User: The target is a polyketide cyclase from Pseudomonadota: MATIWWEQAVAVPAAVAWAALRRVDRAQVLFSPVLVDGCMHGDIRELVFANGLQVKERIVSVDEQKRRVAYSAQGAPFEHHSASMQVVEDTRGGCRLIWVSDFLPDTLEEAVRPLVIEGAAAFAANLEAGHSLD

The starting design is a 93-residue minibinder: GFEEFARRLKARMGLMFVIVETKSERYREAARELNARGVYEALAEFMREEYFSSKSPKAKEILVRQKEVLDRIYREAGYDPPEDELFDAERRR

Structure prediction before any mutation:
């Protein structure tokens, strides 16, 4: 069992970061340039990575109270995948993105960890730059 | 050689490489035998499948470029990339 737990400081208020994160159908903008395209059909979002790889993710929960999105990548290479992104206030100002990804097999960690780290950095950069998700 | 080819593929293709490694018996058999042609073909086949299943013109354009990268890595490792009807035609557009 592999778990990636990554925390990213984001220099915007938690409410601003959540307003962006909760728009699950706009992840291709929020996580640009790691993601370059996306669409959503029902509760499944289909995302395109910068190298052309396409993945489908089921949105499991969008929790307004906890400011948390839970999702699961569908299909190969994962035997199991469950992940969440949560925005929490930072006592020093701004907020933090807490990104947790649990998956099997654990041999995938080397391939997945850079995507989480790069994605979290992209999330922070786009929000700090004030980029519109529209 | 094979080790250099495989190393460069992993570095350049990341999760896509891992998906092929996991999904493709052709890849696994080829890799076990250090068969560069078999590894190349498994990746090319996956890229073709992604191309035809895609609803995204942007993804299709990127896949054409990724196929060029695959061919370049294969050629630089000392091999001769075979003709690919789909990707060669798309590259000329």
């Amino acid at each position: 069992m592999a778990t990636i737990w990554w925390e990213q400081a984001v220099a915007v208020p938690a409410a601003v970061a959540w307003a962006a994160l909760r728009r699950v159908d706009r992840a291709q903008v929020l996580f640009s340039p790691v993601l370059v395209d996306g669409c959503m059909h029902g509760d499944i979002r289909e995302l395109v990575f910068a190298n052309g790889l396409q993945v489908k993710e089921r949105i499991v929960s969008v929790d307004e109270q906890k400011r948390r999105v839970a999702y699961s990548a569908q299909g190969a290479p994962f035997e199991h995948h469950s992940a969440s992104m949560q925005v929490v206030e930072d006592t020093r100002g701004g907020c933090r993105l807490i990104w947790v990804s649990d998956f099997l097999p654990d041999t995938l960690e080397e391939a997945v960890r850079p995507l989480v780290i790069e994605g979290a950095a992209a999330f922070a950069a786009n929000l700090e730059a004030g980029h519109s998700l529209d | 050689g094979f080790e250099e080819f495989a190393r460069r593929l992993k570095a350049r293709m990341g999760l896509m490489f891992v998906i092929v490694e996991t999904k493709s018996e052709r890849y696994r058999e080829a890799a076990r035998e250090l068969n560069a042609r078999g590894v190349y073909e498994a990746l090319a086949e996956f890229m073709r499948e992604e191309y035809f299943s895609s609803k995204s013109p942007k993804a299709k354009e990127i896949l054409v470029r990724q196929k060029e990268v695959l061919d370049r890595i294969y050629r630089e490792a000392g091999y001769d990339p075979p003709e690919d009807e789909l990707f060669d035609a798309e590259r000329r557009r």

Where do they meet?

Model: The site centres on the target's strand from Gly52 to Gln54 and the loop at Asn51. Around them lie the target's Val36, Asp37 and Val48, a loop carrying Pro77, and a helix bearing Glu110, Ala111 and Leu115. The binder covers this surface mainly with its second, fourth and fifth helices. All structures and binding changes here are computed, not measured.

User: Suppose the binder's glutamate 50 is changed to aspartate. What happens to binding?

Model: It is predicted to weaken sharply. Glu50, in the fourth helix, hydrogen-bonds to both the backbone and the side chain of the target's Gln54. The mutant has no reliable binding pose. Aspartate keeps the charge but is one carbon shorter, so reach probably matters. The starting design remains the parent sequence.

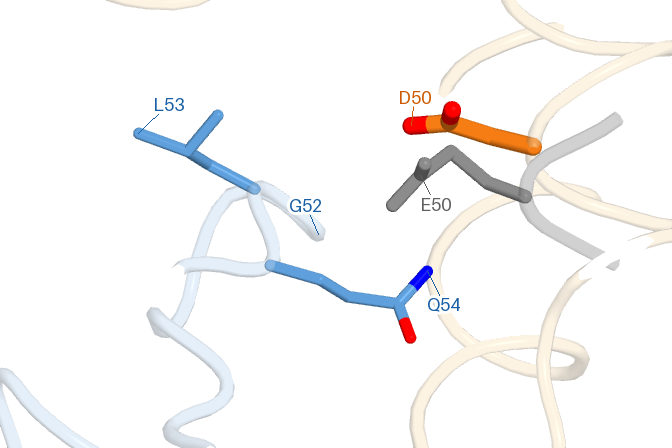
Glutamate 50 to aspartate beside the target's Gly52, Leu53 and Gln54, with the old side chain gray, the new one orange and target residues blue. Dashes in these pictures mark polar contacts in a single prediction; the discussion ignores those that don't recur across predictions.

User: Is leucine 63 to aspartate favourable or unfavourable?

Model: Strongly unfavourable, by prediction. Leu63, in the fifth helix, rests against the target's Gly52, and with aspartate the complex cannot be placed with confidence. Glycine has no side chain, so leucine is covering bare backbone, where burying a charge is probably costly.

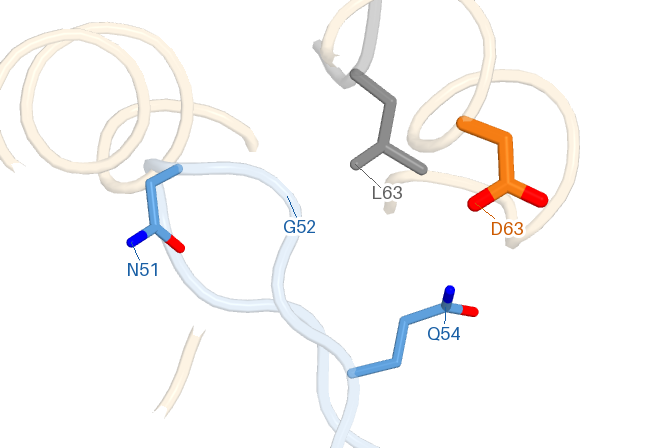
Leucine 63 to aspartate, overlaid on the parent's pose, near the target's Asn51, Gly52 and Gln54.

User: Is alanine 59 to tyrosine expected to enhance or reduce affinity?

Model: It is expected to reduce it greatly. Ala59, also in the fifth helix, tucks against the target's Val48 and Gln54. No convincing complex emerges with tyrosine, whose ring is presumably too large for a space that suits a methyl group.

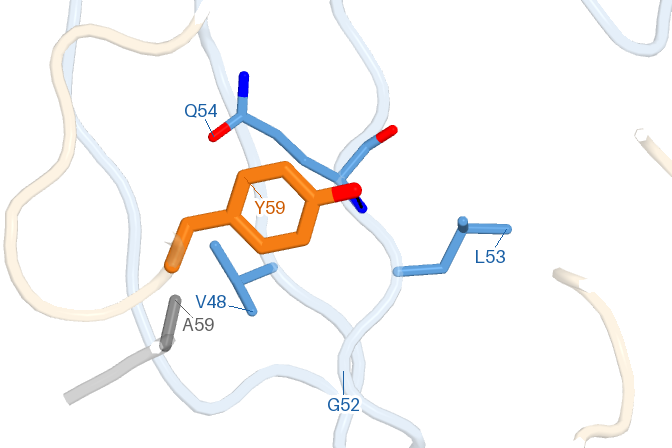
Alanine 59 to tyrosine with the target's Val48, Gly52, Leu53 and Gln54.

User: Is the isoleucine 19 to lysine mutant worth pursuing?

Model: No, it is predicted to bind far worse. From the second helix, Ile19 touches the target's Leu53 and Pro77, while the mutant finds no dependable orientation. Those nonpolar partners likely offer nothing to compensate lysine's charge.

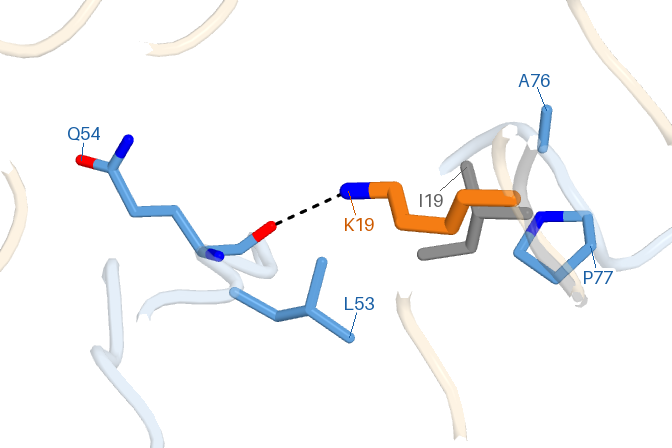
Isoleucine 19 to lysine with the target's Leu53, Gln54, Ala76 and Pro77.

User: Is binding diminished by leucine 63 to valine?

Model: Yes, predicted binding falls steeply. Leucine's contact with the target's Gly52 gives way to an uncertain pose. Valine is nonpolar too, but shorter and branched nearer the backbone, suggesting that this position needs a particular shape as well as hydrophobicity.

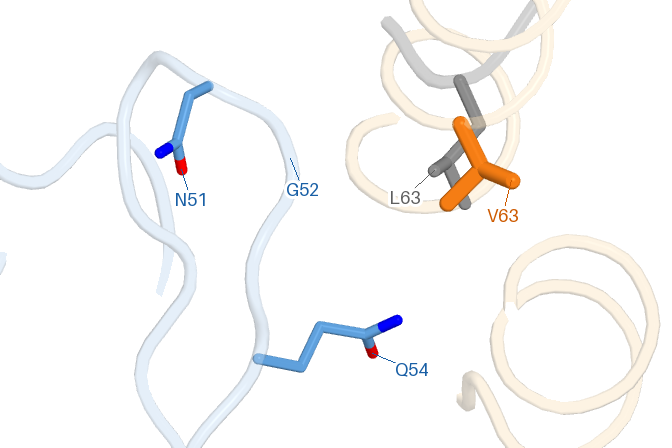
Leucine 63 to valine near the target's Asn51, Gly52 and Gln54.

User: Suppose glutamine 66 becomes glutamate. What happens?

Model: Predicted binding improves greatly. This fifth-helix residue lies against the target's Asn51 both before and after, so the contacts do not explain the gain. Glutamate keeps glutamine's shape and adds a negative charge, which may suit the surroundings or stabilize the binder's helix. This mutant becomes the parent sequence.

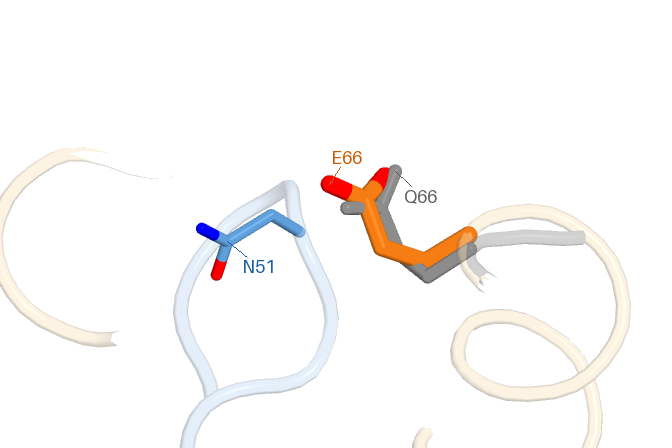
Glutamine 66 to glutamate beside the target's Asn51.

User: Is isoleucine 62 to alanine favourable or unfavourable?

Model: Favourable, according to the model. In the parent sequence, Ile62 of the fifth helix presses on the target's Val36, Asn51 and Gly52. Alanine only grazes the target's Phe49 through Gly52. Less bulk may let the helix settle more comfortably against this turn. The parent sequence now carries both Ala62 and Glu66.

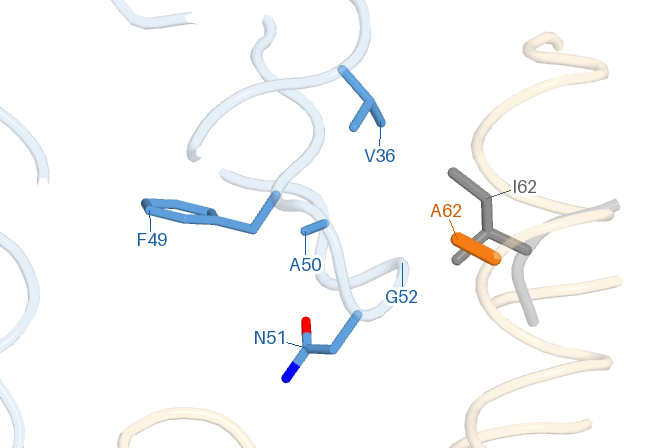
Isoleucine 62 to alanine with the target's Val36, Phe49, Ala50, Asn51 and Gly52.

User: Is leucine 63 to alanine expected to enhance or reduce affinity?

Model: It is expected to reduce it. Alanine hardly reaches the target's Gly52, which leucine covers, and the binder's Ala59 also loses contact with the target's Gln54. Trimming this side chain seems to loosen the fifth helix's fit, so the parent sequence keeps leucine.

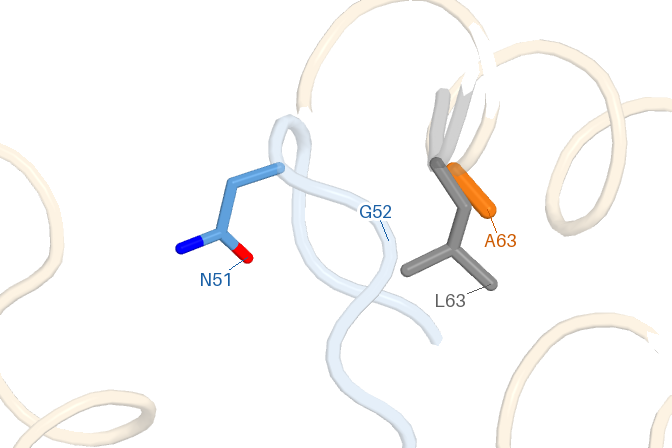
Leucine 63 to alanine near the target's Asn51 and Gly52.

User: Is leucine 63 to histidine worth pursuing?

Model: No, its computed binding is much poorer. Where leucine sits on the target's Gly52, histidine yields no trustworthy arrangement of the two proteins. Its flat, polar ring is probably a poor replacement for leucine's branched hydrocarbon.

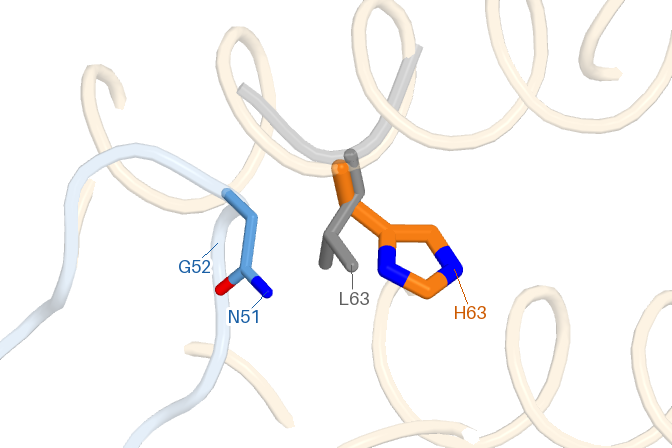
Leucine 63 to histidine, overlaid on the parent's pose, near the target's Asn51 and Gly52.

User: Is binding diminished by glutamate 85 to proline?

Model: No, it is predicted to stay about the same. Position 85, in the sixth helix, makes no lasting contact with the target as either residue. The salt bridge from the binder's Lys10 to the target's Glu110 disappears, with little apparent cost. The substitution is not carried forward.

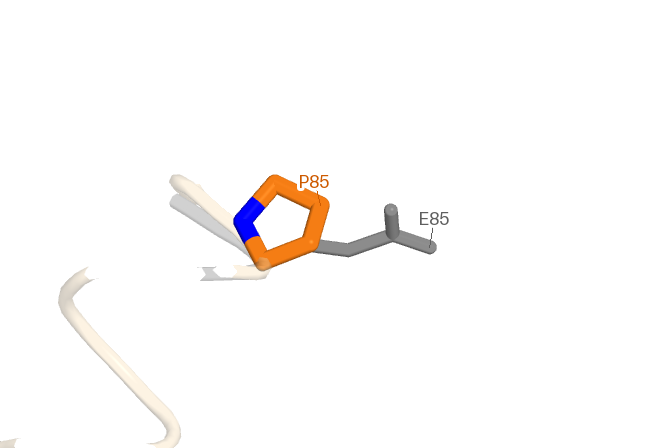
Glutamate 85 to proline, with no target residue close enough to draw.

User: Suppose leucine 63 becomes tyrosine. What happens?

Model: Binding is predicted to weaken. Tyrosine keeps the contact with the target's Gly52 and adds a hydrogen bond to its backbone. However, the binder's Phe46 loses the target's Leu53, and Glu50 loses its backbone-involving hydrogen bonds with the target's Gln54. The larger ring may shift the binder, costing more than the new bond provides.

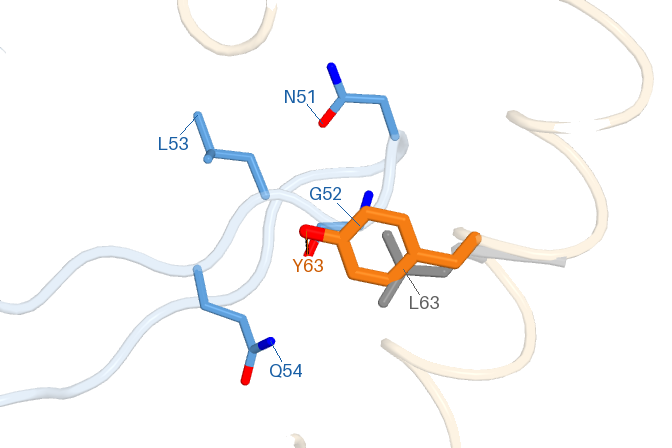
Leucine 63 to tyrosine with the target's Asn51, Gly52, Leu53 and Gln54.

User: Is asparagine 35 to aspartate favourable or unfavourable?

Model: Neither; it looks neutral in the prediction. Both side chains sit in a binder loop without steadily touching the target, so the added charge has no evident partner there. The binder's Lys10 again loses its salt bridge to the target's Glu110. The parent sequence is unchanged.

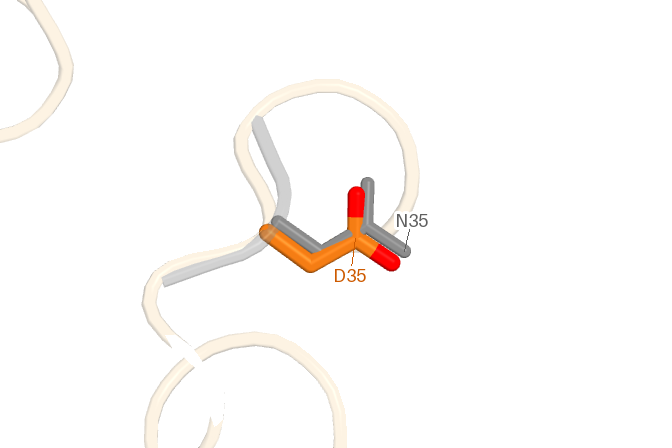
Asparagine 35 to aspartate, with no target residue near enough to show.

User: Is glutamate 50 to glutamine expected to enhance or reduce affinity?

Model: It is expected to do neither. Glutamine retains glutamate's hydrogen bonds with the target's Gln54, although the bridge from the binder's Lys10 to the target's Glu110 drops out. Set beside the aspartate mutant, this suggests that length and hydrogen bonding matter more here than charge. Glu50 stays.

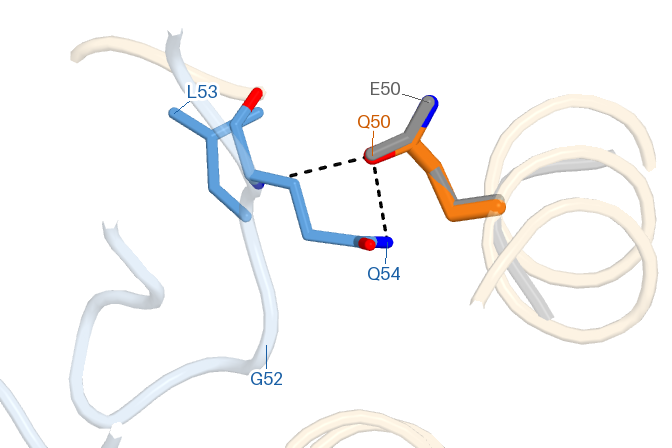
Glutamate 50 to glutamine beside the target's Gly52, Leu53 and Gln54.

User: Is lysine 58 to alanine worth pursuing?

Model: Not for binding, which is modelled as essentially unchanged. In the parent sequence, Lys58 of the fifth helix touches the target's Asp37, and alanine does too. The binder's Glu50 loses its hydrogen bond to the backbone of the target's Gln54. Despite the nearby acid, lysine's charge appears to add little. The substitution is not kept.

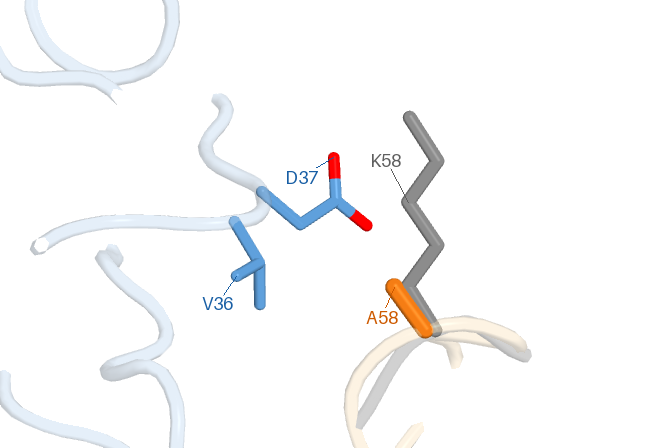
Lysine 58 to alanine near the target's Val36 and Asp37.

User: Is binding diminished by phenylalanine 46 to tryptophan?

Model: Yes, it is predicted to be weaker. Either ring, projecting from the fourth helix, meets the target's Leu53. With tryptophan, though, the binder's Glu50 loses its backbone-involving hydrogen bonds with the target's Gln54. The extra bulk may push this helix away from the strand.

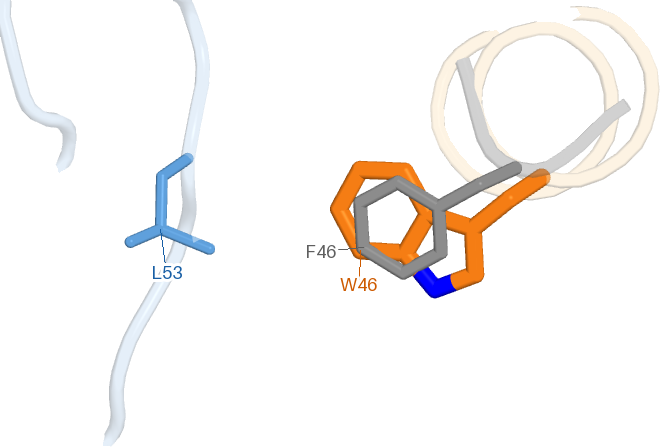
Phenylalanine 46 to tryptophan against the target's Leu53.

User: Suppose alanine 59 becomes proline. What happens?

Model: Computed binding drops sharply. Alanine nestles against the target's Val48 and Gln54, whereas the mutant has no well-defined pose. Proline lacks a backbone amide hydrogen and its ring can distort a helix. Together with tyrosine, this points to a tight position with little tolerance for altered shape.

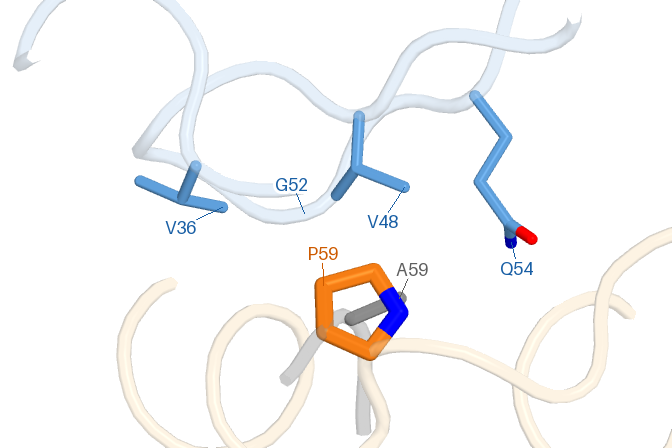
Alanine 59 to proline, overlaid on the parent's pose, with the target's Val36, Val48, Gly52 and Gln54.

User: Is glutamate 66 to isoleucine favourable or unfavourable?

Model: The prediction is strongly unfavourable. Glu66 lies against the target's Asn51, and with isoleucine no credible docking arrangement remains. A branched, nonpolar side chain probably suits this polar neighbour less well than glutamine or glutamate does.

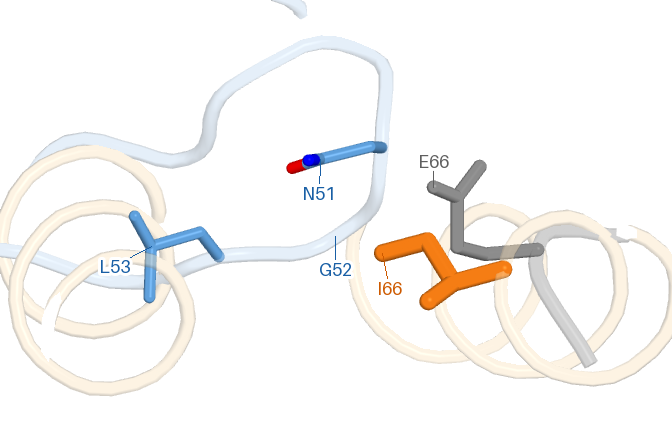
Glutamate 66 to isoleucine, overlaid on the parent's pose, near the target's Asn51, Gly52 and Leu53.

User: Which design comes out best overall?

Model: The one combining glutamine 66 to glutamate with isoleucine 62 to alanine. Its interface is modelled with confidence, and it is predicted to bind far better than the starting design.

Its sequence is: GFEEFARRLKARMGLMFVIVETKSERYREAARELNARGVYEALAEFMREEYFSSKSPKAKEALVREKEVLDRIYREAGYDPPEDELFDAERRR

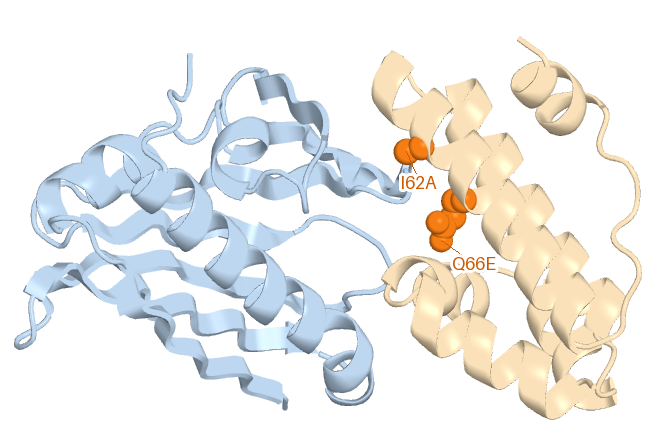
The whole final complex, with the target pale blue, the binder pale orange and the side chains that differ from the start as orange spheres.

User: What does this target want from a binder?

Model: The predictions favor a close fit around the target's Asn51 to Gln54. On the binder's fifth helix, that means alanine at 59 against the target's Val48 and Gln54, alanine rather than isoleucine at 62, leucine at 63 over the target's Gly52, and glutamate at 66 beside the target's Asn51.

On the fourth helix, they favor phenylalanine at 46 against the target's Leu53, and glutamate or glutamine at 50, long enough to hydrogen-bond with the target's Gln54. On the second, the nonpolar Ile19 covers the target's Leu53 and Pro77, alongside Leu15, Met16 and Val18, which are untested. The binder's positions 35, 58 and 85 tolerate the substitutions tried, and its Lys10 salt bridge looks dispensable.

The changes to avoid in the binder, by these predictions, are lysine at 19, extra bulk at 46, a shorter side chain at 50, tyrosine or proline at 59, and isoleucine at 66. At 63, every replacement tried for leucine is predicted to weaken binding, even one that adds a hydrogen bond.